# Mutating an antibody against a TPR repeat protein

The surface this antibody Fv covers is mostly helical, with aromatic and aliphatic side chains set among polar ones. It belongs to a TPR repeat-containing protein from Desulfatibacillum aliphaticivorans.

Target sequence: MLGKFDQAEPLYKRAMQITEKTYGRNNPNTANVLFNTGLLCYSRKEYKKAVELVAEATDIMEKTLGADHPETIRYKDNLKNLRKMMD

Starting Fv: VH: QVQLVQSGAEVKKPGSSVKVSCKASGGTFRNYAISWVRQAPGQGLEWMGGILPKFRATNYAQKFQGRVTITADESTSTAYMELSSLRSEDTAVYYCARNRGGLEDLVGYFNASWGIWGQGTTVTVSS VL: QSALTQPASVSASPGQSITISCTGTSSDVVYFGYASWYQQHPGKAPKLLIFDVSKRPSGVSHRFSGSKSGNTASLTISGLQAEDEADYYCASANSDFRGVFGTGTKVTVL

Computed backbone of the complex, before any changes:
């Protein structure tokens, strides 16, 4: 509701730093963190940021698990729905 | 009020799978994360994973990655937890729990704040 | 791999206060800033006592309070009563959105 969860931004930046260090960039776990961070941005009505994060997560899933993998398809469906919110 | 009702007790052989259901009554199912927590006899609580039904966003504890699958059916307001390759160490009471915060307060979703709990499902794995 | 360490047991007499600590073992424990506390009586599901470090759900006694300092959260039970005899668990989430429980504390009312 507040749209300005200043406490939340440092949390997700720290989460991303740890995750990239632990798993590397191109890993489904990293995609999962980006996806969940996108949901947090969605809850704060930061729709452009949410789309950016989920799109990045989807790209990682495509590159790691493939375009036809059920999880990749799920990410694509959510990305499509988020993009419609911006119209 | 919102209640979570779980499926009944199960007795399973090692190597098999178990699927426990968790039906939510009242409230908006798709907007609230459901987590699964287990407790072996005489042991503490152990988070297994969870799902946010609207996005089918799942996360699993590292220990259970590859053996646990959590799903949700919005049409029946029911979450499921399936644990495969069962061992005697998987004997436990399995709980589902709903986060107190929904989509409008996802910070609550991310902070391990489970306000509503199912009654528990005893799963016994014996040879 | 993360765990939250709690004392195994704490005991006190009725009317006294106790404090249960919950300490993260890595820098990412309680990273999303918010410990929760659960009370569990034998044979029952856990009950949420405290969320977001110090907030009480409706219906939870003001005798329960929570605080945090660094990687340690604390639950204080003041005016200890017989029905407070139970197991208590802290919980939080790691930086990768995975939940984690504390090791649990058995509270005994003497």
């Amino acid at each position: 509701m507040l749209g300005k969860f200043d406490q939340a931004e440092p949390l997700y930046k720290r989460a991303m730093q740890i995750t990239e260090k632990t798993y590397g960039r191109n890993n489904p776990n990293t995609a999962n963190v980006l996806f969940n961070t996108g949901l947090l941005c969605y809850s704060r009505k930061e729709y452009k940021k949410a789309v950016e994060l989920v799109a990045e997560a989807t790209d990682i899933m495509e590159k790691t698990l493939g375009a036809d993998h059920p999880e990749t398809i799920r990410y694509k469906d959510n990305l499509k729905n988020l993009r419609k919110m911006m119209d | 009020q919102v209640q979570l009702v779980q499926s009944g007790a199960e007795v399973k052989k090692p190597g098999s799978s178990v699927k426990v259901s968790c039906k939510a009554s009242g409230g908006t199912f798709r907007n609230y994360a459901i987590s699964w927590v287990r407790q072996a006899p005489g042991q503490g609580l152990e988070w297994m994973g969870g799902i946010l039904p609207k996005f089918r966003a799942t996360n699993y504890a590292q220990k259970f990655q590859g053996r646990v699958t959590i799903t949700a059916d919005e049409s029946t307001s029911t979450a499921y937890m399936e644990l495969s390759s069962l061992r005697s160490e998987d004997t436990a009471v399995y709980y589902c729990a709903r986060n107190r915060g929904g989509l409008e307060d996802l910070v609550g979703y991310f902070n391990a704040s489970w306000g509503i709990w199912g009654q528990g499902t005893t799963v016994t794995v014996s040879s | 791999q993360s765990a939250l360490t709690q004392p195994a047991s704490v005991s006190a007499s009725p009317g006294q206060s106790i404090t249960i600590s919950c300490t993260g073992t890595s820098s990412d424990v309680v990273y999303f800033g918010y410990a929760s506390w659960y009370q569990q009586h034998p044979g029952k599901a856990p009950k949420l006592l405290i969320f977001d470090v110090s907030k009480r759900p409706s219906g939870v006694s003001h005798r329960f309070s929570g605080s945090k300092s660094g990687n340690t959260a604390s639950l204080t039970i003041s005016g200890l009563q017989a029905e407070d005899e139970a197991d208590y668990y802290c919980a939080s989430a790691n930086s990768d959105f995975r939940g984690v429980f504390g090791t649990g504390t058995k509270v005994t009312v003497l």

Every structure and every effect on binding described here comes from computation, not from experiment. Binder residues are marked VH or VL, and unmarked residues are the target's. Numbering is sequential along each chain, not an antibody scheme. Each trial mutates the incumbent, the best design so far, and is compared with it.

## Trial 1: VH F55Y; VL Y31H, R98Y

Q: VH Phe55 rests on target Leu39 and Tyr42, with a backbone hydrogen bond to Asn78. VL Tyr31 contacts Leu11 and Arg14 and hydrogen-bonds to the backbone of Pro10 and Arg14, while VL Arg98 bonds to Asn29. Are these mutations affinity-enhancing, affinity-reducing or affinity-neutral?

A: Strongly affinity-reducing, by prediction. No reliable bound structure emerges, so contacts cannot explain the loss.

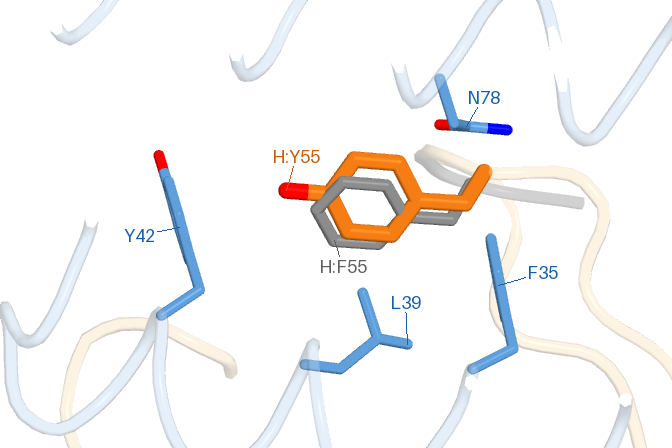
VH F55Y overlaid on the incumbent's pose, with the old side chain gray, the new one orange, and target Phe35, Leu39, Tyr42 and Asn78 blue. Only one of the repeated predictions is pictured each time, with dashes for its possible hydrogen bonds; the description keeps to bonds found in a majority of the models.

## Trial 2: VH F55L, L106M; VL F32M

Q: VH Phe55 covers Leu39 and Tyr42, VH Leu106 meets Leu40, and VL Phe32 meets Leu11. Do these mutations weaken the interaction?

A: Yes, the modelled interaction weakens greatly, and the Fv cannot be placed with confidence. All three replacements are hydrophobic, which suggests that shape matters as well as greasiness at one or more of these sites.

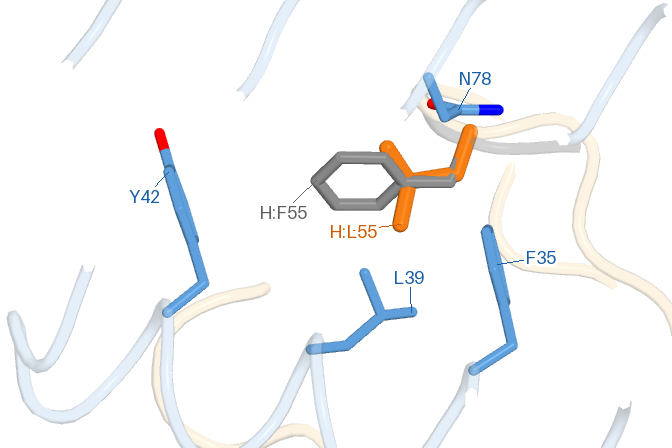
VH F55L overlaid on the incumbent's pose, beside target Phe35, Leu39, Tyr42 and Asn78.

## Trial 3: VH F55P, Y109I, F110G; VL F97L

Q: VH Phe55 lies on Leu39 and Tyr42, VH Tyr109 grazes Asn36, VH Phe110 contacts Asn36 and Leu40, and VL Phe97 contacts Val33 and Asn36. Would replacing these aromatics make the binder better?

A: Probably not; it looks worse. In a shifted pose, VH Pro55 keeps Tyr42, loses Leu39 and moves its backbone bond to Asn81. VH Gly110 has no lasting contact, while VH Ile109 and VL Leu97 reach Tyr12. The new contacts apparently cannot make up for the lost rings.

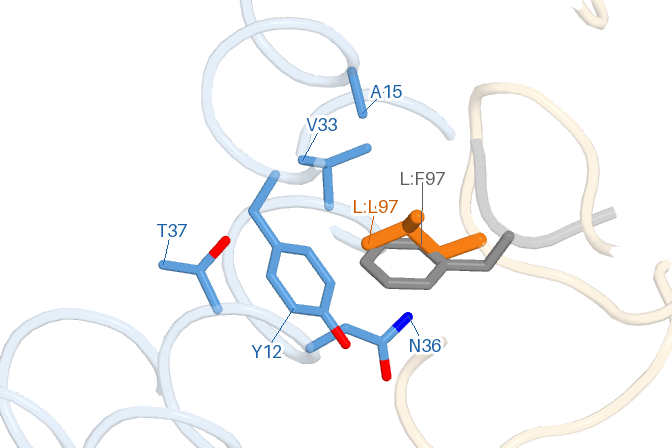
VL F97L among target Tyr12, Ala15, Val33 and Asn36.

## Trial 4: VH E104M; VL R98L

Q: VH Glu104 has no stable target contact, and VL Arg98 hydrogen-bonds to Asn29. Would you expect this pair to loosen the binder's hold?

A: Yes, the predicted hold loosens sharply. Leucine's side chain cannot bond to Asn29, a plausible cause, but there is no trustworthy complex to inspect.

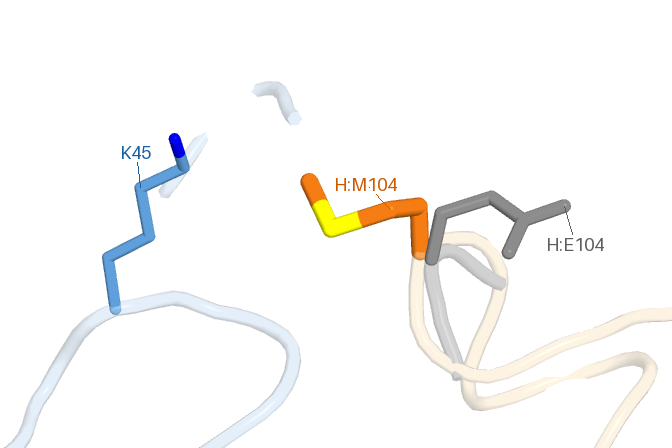
VH E104M overlaid on the incumbent's pose, with target Lys45.

## Trial 5: VH F55K, F110Y; VL F32Y, G33L

Q: VH Phe55 contacts Leu39 and Tyr42, and VH Phe110 contacts Asn36 and Leu40. VL Phe32 leans on Leu11, which VL Gly33 skims. Is this variant better, worse or a tie?

A: Far worse, as computed, with no dependable binding geometry. Lysine's charge may suit the Leu39 patch poorly, though uncharged replacements of VH Phe55 also appear in losing variants.

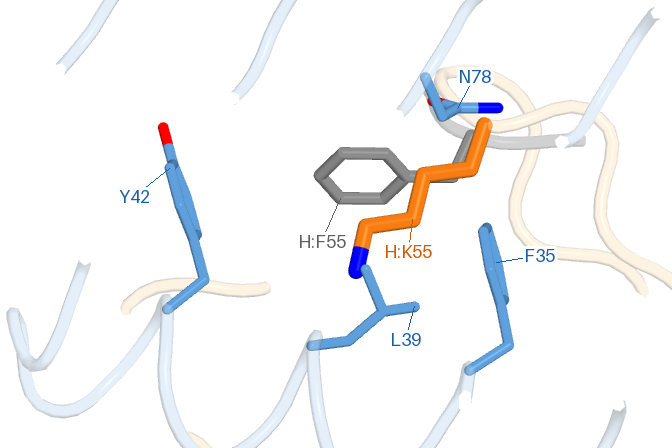
VH F55K overlaid on the incumbent's pose, near target Phe35, Leu39, Tyr42 and Asn78.

## Trial 6: VH A57F; VL S95A, D96Q

Q: In CDR-H2, VH Ala57 touches Phe35. In CDR-L3, VL Ser95 sits against Ala15, and VL Asp96 brushes Tyr23, Asn32 and Val33. What's the likely effect of these mutations?

A: Likely a gain in predicted binding, and all three carry forward. VH Phe57 spans Phe35 and Tyr75, and VL Ala95 adds Ile18. VL Gln96 hydrogen-bonds to Thr19 and lies against Tyr23 and Asn29. Extra nonpolar contact and glutamine's longer, neutral side chain may both help. The pose also shifts, bringing VH Leu103 onto Tyr42 and VL Phe97 onto Tyr12, while VL Tyr31 leaves Arg14.

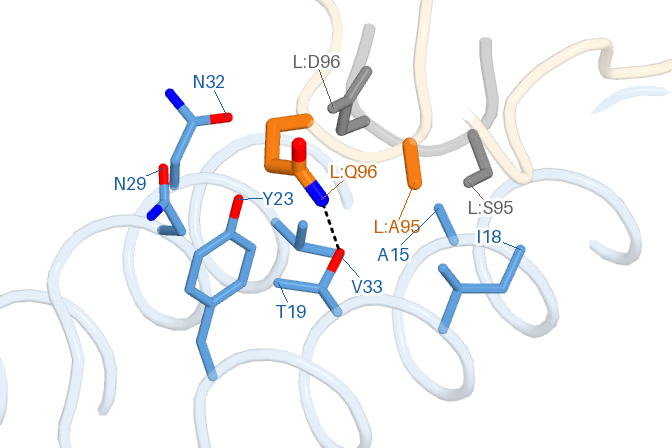
VL D96Q and S95A with target Ala15, Ile18, Thr19, Tyr23 and Asn29.

## Trial 7: VH K54G, F57I; VL A95R

Q: VH Lys54 hydrogen-bonds to Tyr42, VH Phe57 contacts Phe35 and Tyr75, and VL Ala95 meets Ala15 and Ile18. Are these mutations affinity-enhancing, affinity-reducing or affinity-neutral?

A: Predicted to be severely affinity-reducing. The complex is too uncertain to read, but glycine cannot make lysine's bond, isoleucine has no ring, and arginine may crowd a small nonpolar site.

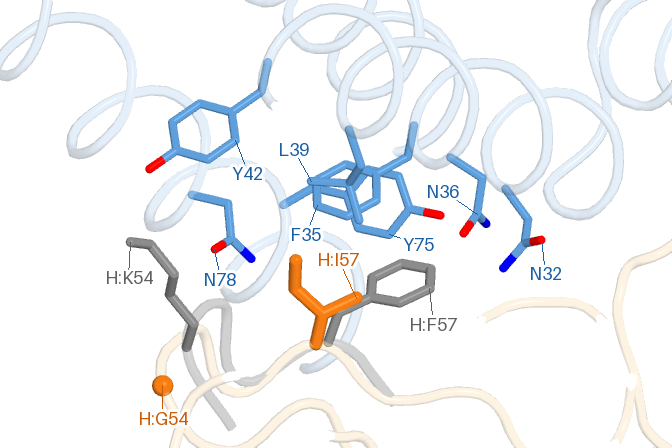
VH F57I and K54G overlaid on the incumbent's pose, with target Phe35, Tyr42 and Tyr75.

## Trial 8: VH L106S, Y109F; VL Y31F, G33D

Q: In CDR-H3, VH Leu106 contacts Leu40 and Ser43, and VH Tyr109 grazes Asn36. In CDR-L1, VL Tyr31 and VL Gly33 now lack stable contacts. Do these mutations weaken the interaction?

A: No, the modelled interaction tightens, and all four join the incumbent. VL Phe31 settles onto Leu11, Tyr12 and Ala15, a largely nonpolar patch that may prefer a ring without a hydroxyl. VH Ser106 loses leucine's contacts, while VH Phe109 and VL Asp33 touch the target only lightly. Elsewhere, VH Phe55 gains Leu82 and VL Ala95 gains a backbone bond to Thr19, so no single change can take the credit.

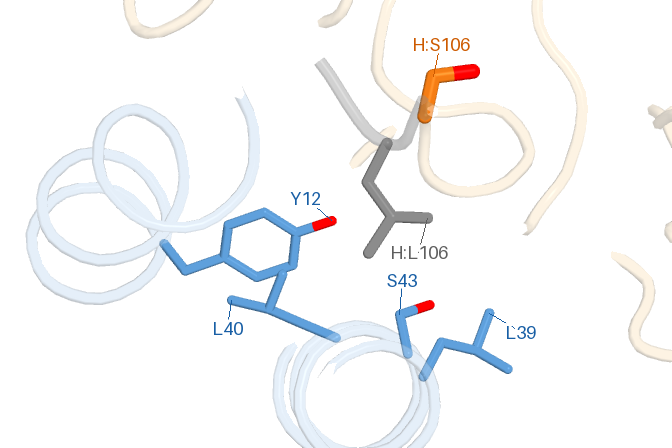
VH L106S with target Tyr12, Leu39, Leu40 and Ser43.

## Trial 9: VH F109L; VL A95P, F97L

Q: VH Phe109 skims Asn36. VL Ala95 contacts Ala15, Ile18 and Thr19, and VL Phe97 sits among Tyr12, Val33 and Asn36. Would these mutations make the binder better?

A: Probably not; it looks worse. VH Leu109 disengages and VL Pro95 loses Ala15. VL Leu97 keeps the same neighbours but may fill the space less well.

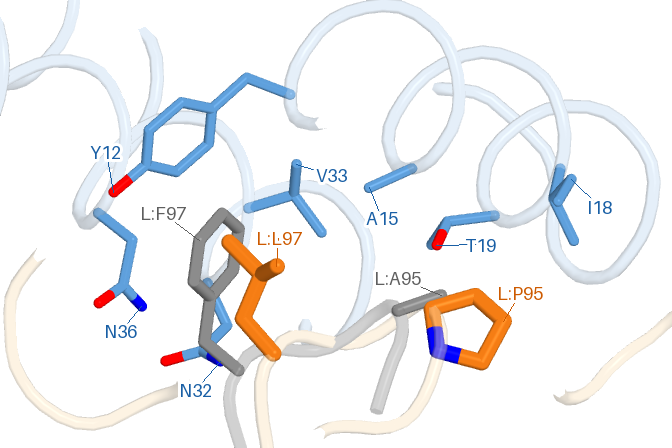
VL F97L and A95P with target Tyr12, Ala15, Ile18, Val33 and Asn36.

## Trial 10: VH R56H, E104V, V107M; VL F97M

Q: VH Arg56 brushes Asn78, and VH Glu104 brushes Phe5. VH Val107 rests on Phe5 and Leu40, and VL Phe97 on Tyr12, Val33 and Asn36. Would you expect these mutations to loosen the hold?

A: Yes, it is predicted to loosen. VH Met107 moves to Ala8 and Tyr12, VL Met97 keeps the ring's partners, and VH Phe55 loses Leu39. That lost contact or the missing ring could be responsible.

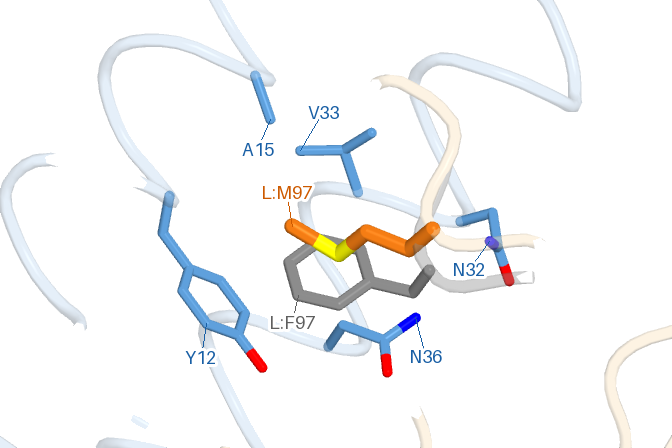
VL F97M beside target Tyr12, Val33 and Asn36.

## Trial 11: VH R56Y, F57R, D105W; VL F97D

Q: VH Arg56 grazes Asn78, and VH Asp105 grazes Lys4. VH Phe57 now contacts Phe35 and Asn78, while VL Phe97 contacts Tyr12, Val33 and Asn36. Is this variant better, worse or a tie?

A: Much worse, by prediction. VH Arg57 hydrogen-bonds to Asn32 and Asn36. VL Asp97 also bonds to Asn36 but gives up Tyr12 and Val33. VH Phe55 loses Leu82, and VH Leu103 loses Tyr42. The new bonds probably cannot repay the lost packing and the cost of stripping water from charged groups.

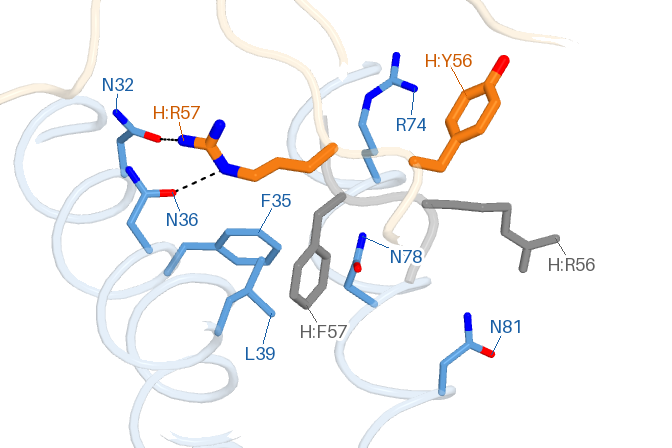
VH F57R and R56Y with target Asn32, Phe35, Asn36, Arg74 and Asn78.

## Trial 12: VH R56N; VL F31L, D52L

Q: VH Arg56 skims Asn78, VL Asp52 skims Lys4, and VL Phe31 covers Leu11, Tyr12 and Ala15. What's the likely effect of these mutations?

A: Likely a loss in computed binding. VL Leu31 only brushes Arg14 and Ala15, suggesting that leucine cannot cover the patch as the ring does. VH Asn56 grazes Arg74, and VL Leu52 has no lasting contact. VH Phe55 also loses Leu82, and VH Asn59 its bond to Asn32.

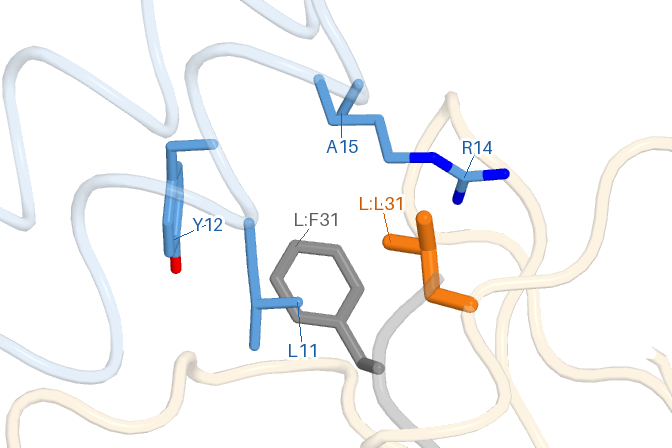
VL F31L with target Leu11, Tyr12, Arg14 and Ala15.

## Trial 13: VH G102S, V107R

Q: In CDR-H3, VH Gly102 has no stable contact, and VH Val107 rests on Phe5 and Leu40. Is this pair affinity-enhancing, affinity-reducing or affinity-neutral?

A: Affinity-enhancing, as modelled, and both mutations are kept. VH Ser102 stays unengaged, and VH Arg107 only skims Ala8, Tyr12, Leu40 and Ser43. VH Arg100 is no longer close to target Lys4, which may relieve repulsion between positive charges. However, VH Asn59 loses its bond to Asn32, and the contacts do not fully explain the gain.

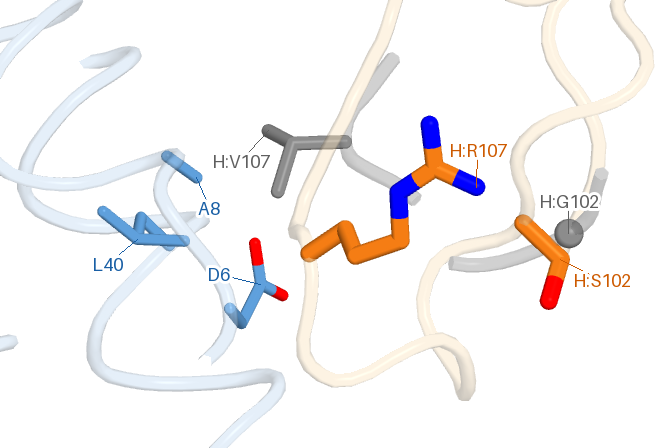
VH V107R and G102S, with the previous binder overlaid on the new pose, near target Asp6, Ala8 and Leu40.

## Trial 14: VH R30S, E104D; VL N94D

Q: VH Arg30 and VL Asn94 make no lasting target contact, and VH Glu104 grazes Ser43. Do these mutations weaken the interaction?

A: Yes, they weaken the predicted interaction. Contacts at the mutated sites are unchanged, so the cause is unclear. It may be indirect: VL Phe31 loses Tyr12, although VH Phe57 gains Leu39.

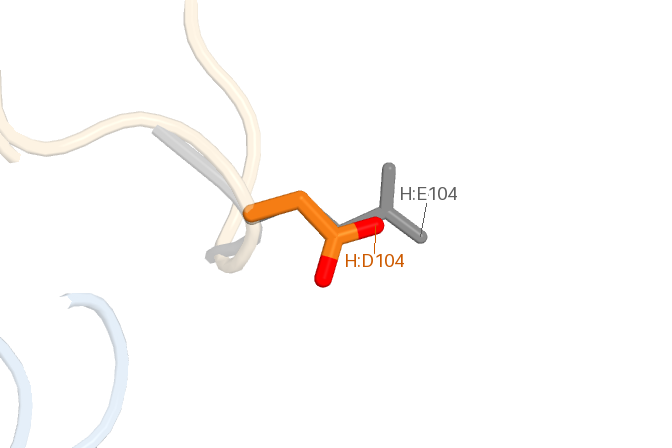
VH E104D, with no target residue near enough to draw.

## Trial 15: VH L103T; VL F97H

Q: VH Leu103 lies against Leu39 and Tyr42, and VL Phe97 against Tyr12, Val33 and Asn36. Would this pair make the binder better?

A: Probably not; it looks worse. VH Thr103 leaves both partners and merely brushes Ser43. VL His97 keeps its neighbours with a more polar ring. Reduced hydrophobic contact at either site could explain the result.

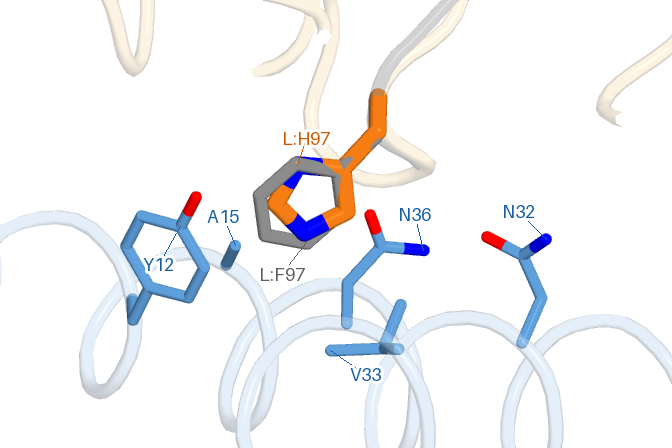
VL F97H among target Tyr12, Val33 and Asn36.

## The resulting design

The best design is the trial 13 variant, predicted to be far better than the start. It carries VH A57F, G102S, L106S, V107R and Y109F, with VL Y31F, G33D, S95A and D96Q.

Final Fv: VH: QVQLVQSGAEVKKPGSSVKVSCKASGGTFRNYAISWVRQAPGQGLEWMGGILPKFRFTNYAQKFQGRVTITADESTSTAYMELSSLRSEDTAVYYCARNRGSLEDSRGFFNASWGIWGQGTTVTVSS VL: QSALTQPASVSASPGQSITISCTGTSSDVVFFDYASWYQQHPGKAPKLLIFDVSKRPSGVSHRFSGSKSGNTASLTISGLQAEDEADYYCASANAQFRGVFGTGTKVTVL

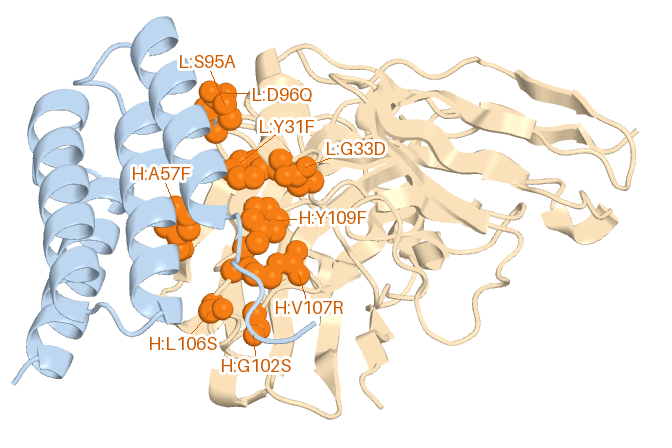
The whole final complex, with the target pale blue, the binder pale orange and side chains that differ from the start as orange spheres.

## What this target wants from a binder

The predictions favor phenylalanine at four positions: VH 55 against Leu39, Tyr42, Asn78 and Leu82; VH 57 against Phe35 and Tyr75; VL 31 against Leu11, Tyr12 and Ala15; and VL 97 against Tyr12, Val33 and Asn36. Around these rings they favor hydrophobic VH Leu103 on Leu39 and Tyr42, small VL Ala95 on Ala15 and Ile18, and long polar side chains that hydrogen-bond, VL Gln96 to Thr19 and VL Arg98 to Asn29. VH 106 and 107 can accept polar residues.

The predictions argue against trading the rings for aliphatic, polar or charged side chains, even when contacts persist or hydrogen bonds appear. Every variant that replaces VH Phe55, VL Phe97 or VL Arg98 fares worse. Because the mutations always come in groups, each single-position preference remains an inference.